The target is the cold shock-like protein CspA, from a family of small nucleic-acid-binding proteins. Its site combines exposed aromatic side chains with a cluster of lysines.

Target sequence: MNGTVKWFNKKKGYGFIEPEDGGKDVFVHITAVEKSGLGILNEGQKITFSTETKDGKTSACDLKPI

The binder is an antibody Fv, numbered sequentially along each chain, and it starts as: VH: QVQLQESGPGLVKPSETLSLTCTVSGGSVSSRDVSWGWIRQPPGKGLEWIGSINSGRRAYYNPSLKSRVTISVDTSKNQFSLKMNSMTAADTAVYYCARDDIDPHQYRTGTDTSRIKYWGQGTLVTVSS VL: QSALTQPPSVSGAPGQRVAISCTGSSANIGARNSVHWYQQLPRTAPKLLIYGNNKRASGVPDRFSGSQSGTSASLVITGLQPEDEADYFCQSDSSNIGYDVFGTGTKVTVL

The predicted pose of the binder on its target:
């Protein structure tokens, strides 16, 4: 999926990605950012990502800059 | 119902280290959509943010305090802690632990609307010989 | 000292309107973050009042409202009640800097 980082608060350790297709904003946690080899996400950053569901909660994973 | 309770000594000698613990009930310190903070208030004064730690275990500190503050998490006890070195009389304050929560309606906003939803009762720490 | 600026005190008679300003910089108010407000009654912990600039926390009466414009935020209390006598603190979370800032605090006195 393609999207744009809406905001990421490094102190809180999470943020949201706005999907290109206009769907619901997707939660992204700092651990997924680190596992993808990224240090942080910045507002307005273009990114590709997958989604995963744990305990009924969907989040972004496998993040790659565009 | 999430509840936070501070514990630790009420009296600390000058130059010694303050160690406070916040016990969390009704929720987990490992929750991914929250962060954990310490705030203090000198008697009759305003609120000062000390620092916070996110569920990724990264800690962030007030620049004026960062050289002597450490915040950590103990998942086995469902607690998070504050250590502050080199205490002086100026550090006498009520110390609060706190939890910052995601806004459940966050999906529709262009800004971060998460906020400190839960505060501990506070514990007075006096620095005196 | 990166505190947000608030007036030290405001006062009003019961039923009147009072407003509390909270002034910061472009680094902490008006970015992709928001301003929150906390009420602190005497000898108690602060309590969330307004978050996300203008959203009331659960149980907060609609006589409390918040707004943000430019590098400033405002808390307004209409229909002032004796129980509104408290200290009020604004807070901004600067995601770009990675730390929180509280306002200097405002004492509201009900005459």
């Amino acid at each position: 999926m393609n999207g744009t980082v809406k905001w990421f608060n490094k102190k809180k350790g999470y943020g949201f990605i706005e999907p290109e297709d206009g769907g619901k904003d997707v939660f992204v946690h700092i651990t997924a950012v680190e596992k993808s080899g990224l240090g942080i996400l910045n507002e307005g950053q273009k990114i590709t990502f997958s989604t995963e569901t744990k305990d009924g909660k969907t989040s972004a994973c496998d993040l790659k800059p565009i | 119902q999430v509840q936070l309770q501070e514990s630790g000594p009420g009296l600390v000698k000058p130059s010694e280290t303050l160690s406070l613990t916040c016990t969390v009930s009704g929720g987990s310190v490992s929750s991914r959509d929250v962060s954990w903070g310490w705030i203090r208030q000198p008697p009759g004064k305003g609120l000062e943010w000390i620092g916070s730690i996110n569920s990724g275990r990264r800690a962030y500190y007030n620049p004026s305090l960062k050289s002597r503050v450490t915040i950590s998490v103990d998942t086995s006890k469902n607690q998070f802690s504050l250590k502050m070195n080199s205490m002086t009389a100026a550090d006498t304050a009520v110390y609060y632990c706190a939890r910052d929560d995601i806004d459940p309606h966050q999906y529709r906003t262009g800004t971060d609307t998460s906020r400190i939803k839960y505060w501990g009762q506070g514990t007075l720490v006096t620095v005196s010989s | 000292q990166s505190a947000l600026t608030q007036p030290p005190s405001v006062s009003g008679a019961p039923g009147q309107r009072v407003a509390i300003s909270c002034t910061g910089s472009s680094a902490n108010i008006g970015a992709r973050n928001s301003v929150h407000w906390y009420q602190q009654l005497p000898r108690t912990a602060p309590k969330l009042l307004i978050y996300g600039n203008n959203k009331r926390a659960s149980g907060v009466p609609d006589r409390f409202s918040g707004s943000q414009s430019g590098t400033s935020a405002s808390l307004v209390i209409t229909g002032l009640q004796p129980e509104d006598e408290a200290d009020y603190f604004c807070q901004s979370d600067s995601s770009n800097i990675g730390y929180d800032v509280f306002g200097t605090g405002t004492k509201v006195t009900v005459l």

The structures and binding effects described here all come from computation, not experiment. Each mutant is built on the best design so far, the incumbent, and compared with it.

Is a mutant better, worse or tied with heavy-chain tyrosine in place of Asn54, glycine in place of Ser55, alanine in place of Gly56 and phenylalanine in place of Tyr60? Far worse, by prediction. Tyr54 spreads across the target and takes over Ser55's hydrogen bond to target His29, but the bonds from Asn54 and Tyr60 to the backbone of target Lys10 disappear. The added packing may be poor compensation.

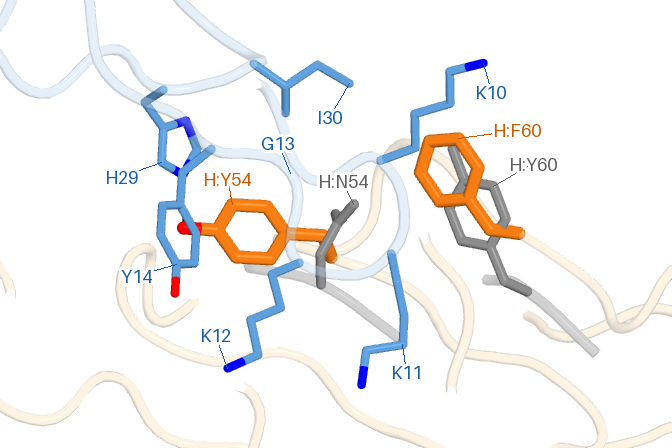
Heavy-chain Tyr54 and Phe60 near target Lys10, Lys12 and His29, with old side chains gray, new ones orange and target residues blue. Dashes in these pictures mark polar contacts in a single prediction; the text goes by what most predictions agree on, which may be fewer bonds.

Can we keep binding with heavy-chain methionine in place of Tyr60, asparagine in place of Asp112 and threonine in place of Ser114, plus light-chain glutamate in place of Asp100? No, predicted binding drops sharply. The original residues hold target Lys10, Lys11 and Lys12. Neutralizing Asp112 plausibly costs its salt bridge to Lys12, but the mutant has no reliable structure to check.

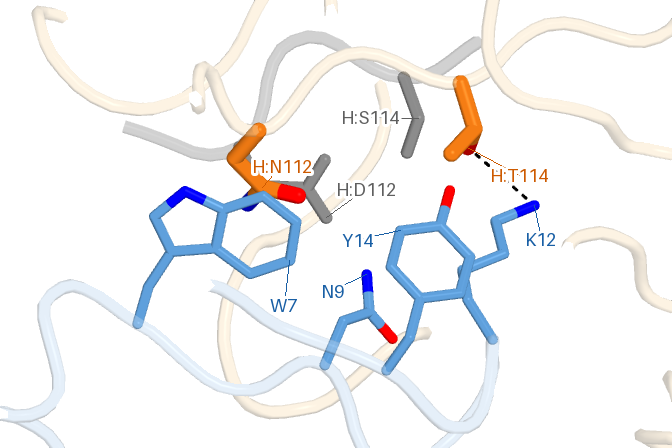
Heavy-chain Asn112 and Thr114 with target Trp7, Asn9, Lys12 and Tyr14.

Does binding respond to heavy-chain tryptophan in place of Arg108 and tyrosine in place of Asp112? It seems to: modelled binding weakens greatly. Arg108 only grazes target Lys6, whereas Asp112 engages target Trp7, Asn9 and Lys12. That makes the lost aspartate the likelier cause, though the new contacts are uncertain.

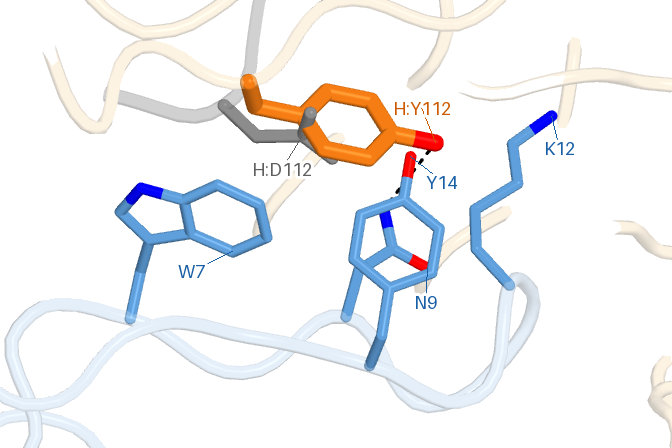
Heavy-chain Tyr112 with target Trp7, Asn9 and Lys12.

How would you rank heavy-chain serine in place of Asp100 and glycine in place of Asp112? The prediction is far worse. Both aspartates form salt bridges with target Lys12, and neither replacement is charged. No dependable pose emerges, perhaps because that lysine loses two partners at once.

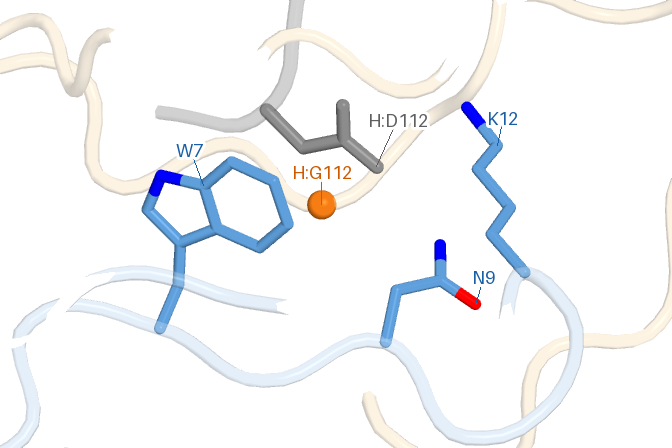
Heavy-chain Gly112, laid onto the incumbent's pose, with target Trp7, Asn9 and Lys12.

Is it safe to order heavy-chain methionine in place of Val34, serine in place of Asp100, glutamate in place of Gln106 and asparagine in place of Thr111? No, binding is expected to fall steeply. Val34 and Thr111 hardly reach the target, but Asp100 pairs with its Lys12 and Gln106 rests on its Trp7 and Phe16. Without a trustworthy pose, we cannot divide the blame.

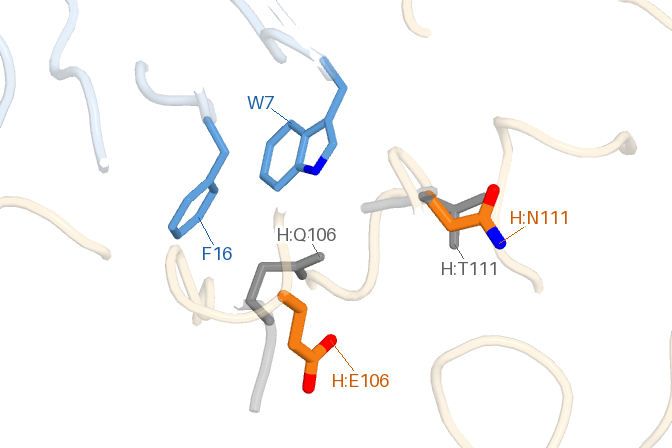
Heavy-chain Glu106 and Asn111, laid onto the incumbent's pose, with target Trp7 and Phe16.

Do heavy-chain histidine in place of Arg32 and lysine in place of Asp112 affect binding? Apparently: it is computed to be much weaker. Arg32 hydrogen-bonds to target His29 and Thr31, which a shorter histidine may not reach, and Lys112 could repel target Lys12. Both are inferences, since the mutant cannot be placed confidently.

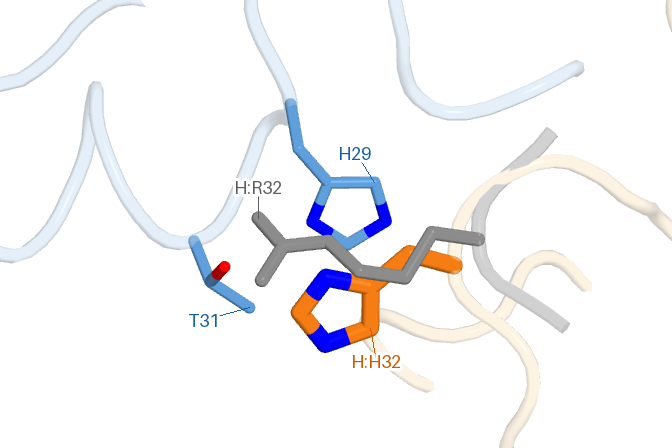
Heavy-chain His32 with target His29 and Thr31.

Better, worse or a tie for heavy-chain tyrosine in place of Asn54 and serine in place of Gly56? Far worse in the model, with no settled pose. Asn54 fits against target Lys12 and Gly13 while bonding to the Lys10 backbone. Both mutants carrying Tyr54 fare badly, but both also enlarge Gly56, so neither change is isolated.

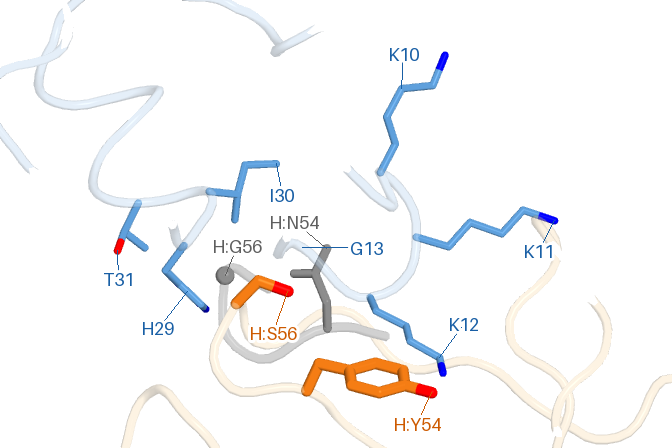
Heavy-chain Tyr54 and Ser56 with target Lys10, Gly13, His29 and Ile30.

Will binding survive heavy-chain glutamate in place of Asp33 and arginine in place of Tyr107, plus light-chain asparagine in place of Ile97 and glutamate in place of Gly98? Yes, it is predicted to improve, and this becomes the incumbent. Two marginal light-chain positions now engage: Asn97 lies against target Asn9 and bonds backbone to backbone with Lys11, while Glu98 forms a salt bridge with target Lys10. Glu33 keeps the bridge to target Lys57, and Arg107 trades packing against target Lys24 and Asp25 for contact with Phe16 and a bond to the Asp25 backbone. Pairing another lysine plausibly helps, although light-chain Asp93 loses its bridge to target Lys12.

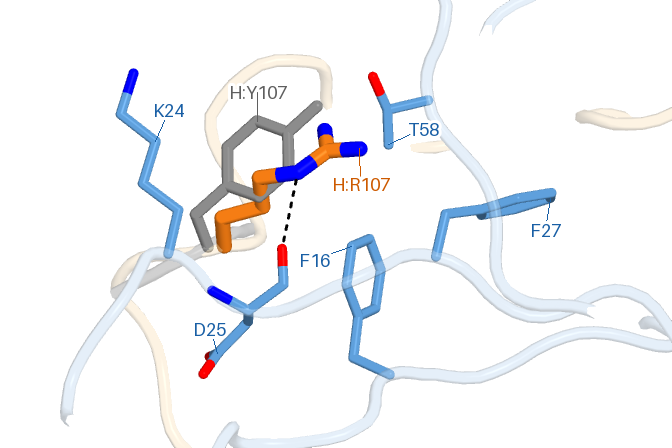
Heavy-chain Arg107 with target Phe16, Lys24, Asp25 and Phe27.

Does anything follow from heavy-chain methionine in place of Ile102 and glutamate in place of Thr111? It seems so: predicted binding improves, and both changes carry forward. Met102 keeps target Tyr14 and Phe27 but gives up Phe16. Position 111 goes from brushing target Trp7 to a salt bridge with Lys6, which may account for the gain.

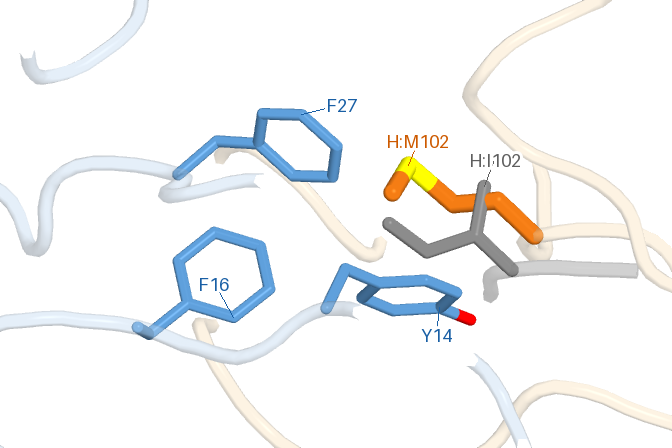
Heavy-chain Met102 with target Tyr14, Phe16 and Phe27.

Where would you put heavy-chain glutamate in place of Arg108 with light-chain glycine in place of Arg32? About level, by prediction, so the incumbent stays. Either residue at 108 only skims target Lys24, and light-chain position 32 has no stable contact before or after, so little seems at stake.

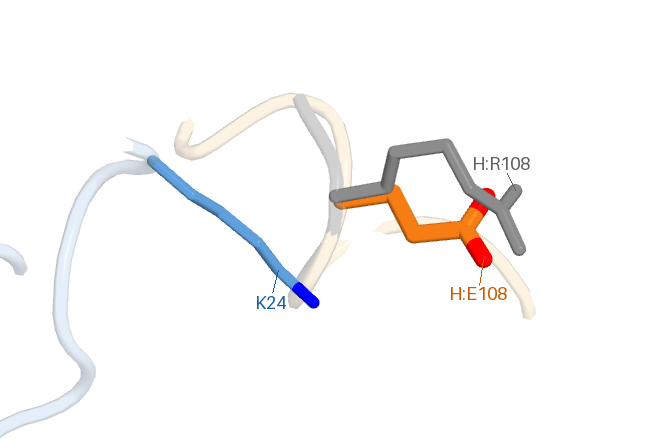
Heavy-chain Glu108 with target Lys24.

Could we comfortably order heavy-chain isoleucine in place of Arg32, serine in place of Arg58, aspartate in place of Gln106 and glutamate in place of Arg108? Yes, modelled binding holds roughly steady, though the incumbent remains. Ile32 preserves the packing and backbone bond to target His29. Arg58's contacts with target Ile30, Glu34 and Gly39 vanish, as does Gln106's bond to target Tyr14. A new salt bridge from Glu108 to target Lys24 may offset these losses.

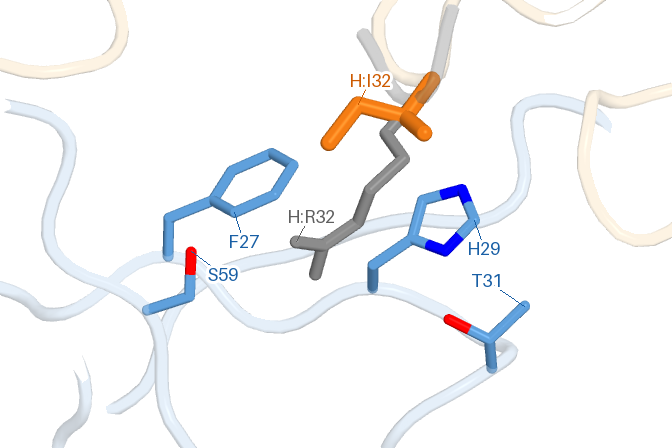
Heavy-chain Ile32 with target Phe27, His29 and Thr31.

Is binding altered by heavy-chain phenylalanine in place of Arg32, asparagine in place of Arg107 and tyrosine in place of Asp112, plus light-chain aspartate in place of Asn97? It appears so: computed binding is far weaker. Phe32 lies against target Phe27 and His29 without the backbone bond, and Asp97 preserves its position's contacts. Asn107 abandons target Phe27, Lys57 and Thr58, the arginine's partners in this incumbent. Tyr112 still touches target Lys12 but cannot form the salt bridge, a likely cost even though heavy-chain Asp100 gains one there.

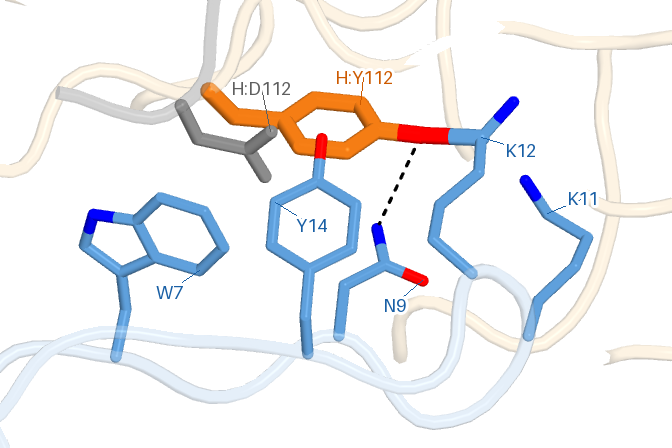
Heavy-chain Tyr112 with target Trp7, Asn9, Lys11 and Lys12.

What is your verdict on heavy-chain serine in place of Gly56 and tyrosine in place of Glu111? Worse, the prediction says. Ser56 gains packing against target Ile30, but Tyr111 forfeits the bridge to target Lys6, and heavy-chain Thr109 loses its backbone bond there. Releasing that lysine probably outweighs the gain.

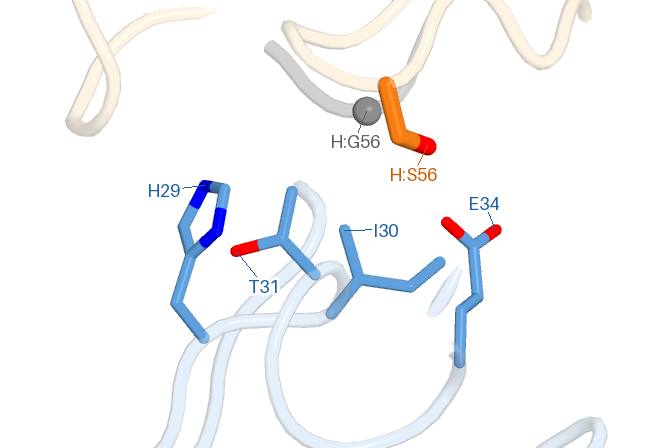
Heavy-chain Ser56 with target His29, Ile30 and Thr31.

Can we count on binding with heavy-chain phenylalanine in place of Asp100 and lysine in place of Arg108, plus light-chain tyrosine in place of Asn96 and glycine in place of Asn97? No, a large drop is predicted. Gly97 loses the packing against target Asn9 but bonds to the backbones of Lys10 and Lys11. The other three positions make little contact before or after, and heavy-chain Thr109 lets go of target Lys6. These contacts do not readily explain so large a loss.

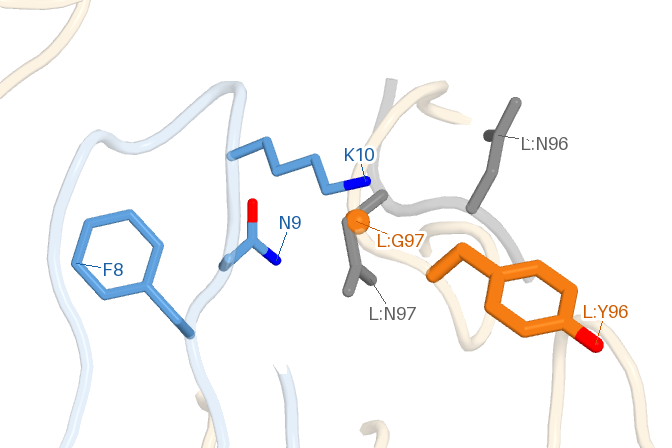
Light-chain Tyr96 and Gly97 with target Phe8, Asn9 and Lys10.

Does binding shift with heavy-chain histidine in place of Arg107, arginine in place of Glu111 and threonine in place of Ser114, plus light-chain tryptophan in place of Asn97? It seems to, weakening greatly in the model. Trp97 adds packing against target Phe8 and Lys10, and His107 exchanges the arginine's contacts for target Phe16. Thr114 drops a hydrogen bond to target Lys12. Target Lys6 loses its salt bridge and its bonds to the binder's backbone, making the charge reversal at 111 a suspect.

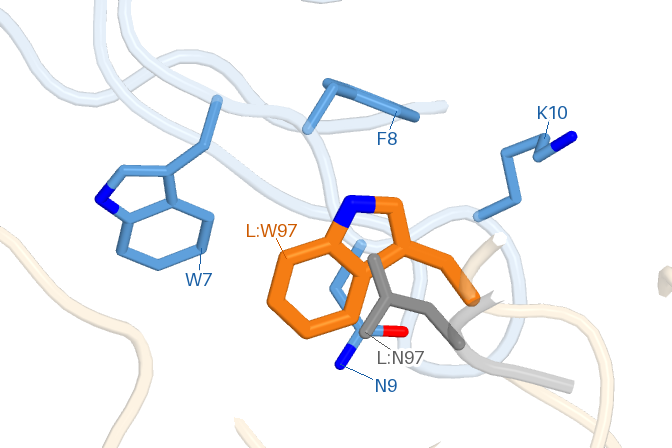
Light-chain Trp97 with target Phe8, Asn9 and Lys10.

The best design therefore carries heavy-chain Glu33, Met102, Arg107 and Glu111 with light-chain Asn97 and Glu98, and is predicted to bind far better than the start, with a confidently modelled interface.

Its sequence is: VH: QVQLQESGPGLVKPSETLSLTCTVSGGSVSSREVSWGWIRQPPGKGLEWIGSINSGRRAYYNPSLKSRVTISVDTSKNQFSLKMNSMTAADTAVYYCARDDMDPHQRRTGEDTSRIKYWGQGTLVTVSS VL: QSALTQPPSVSGAPGQRVAISCTGSSANIGARNSVHWYQQLPRTAPKLLIYGNNKRASGVPDRFSGSQSGTSASLVITGLQPEDEADYFCQSDSSNNEYDVFGTGTKVTVL

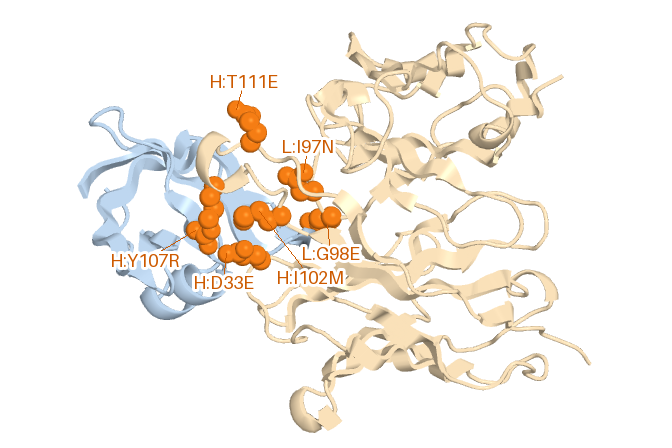
The final complex, with the target pale blue, the binder pale orange and changed side chains as orange spheres.

What does this target want from a binder? The predictions favor acidic side chains facing its lysines: heavy-chain Glu111 for Lys6, Asp112 for Lys12 and Glu33 for Lys57, with light-chain Glu98 for Lys10 and Asp93 and Asp100 for Lys11. The favored design also sets small polar residues, heavy-chain Asn54 and Ser114 and light-chain Asn97, along target Asn9 to Gly13, while the long side chains of heavy-chain Met102 and Arg107 cover target Phe27.

Heavy-chain positions 32, 58, 106 and 108 appear to tolerate some substitutions. The predictions disfavor mutants that remove the acid at heavy-chain 100, 111 or 112 or put tyrosine at heavy-chain 54, although none of those changes is tested alone. Above all, they argue against trading salt bridges and hydrogen bonds at the target's lysines for aromatic bulk.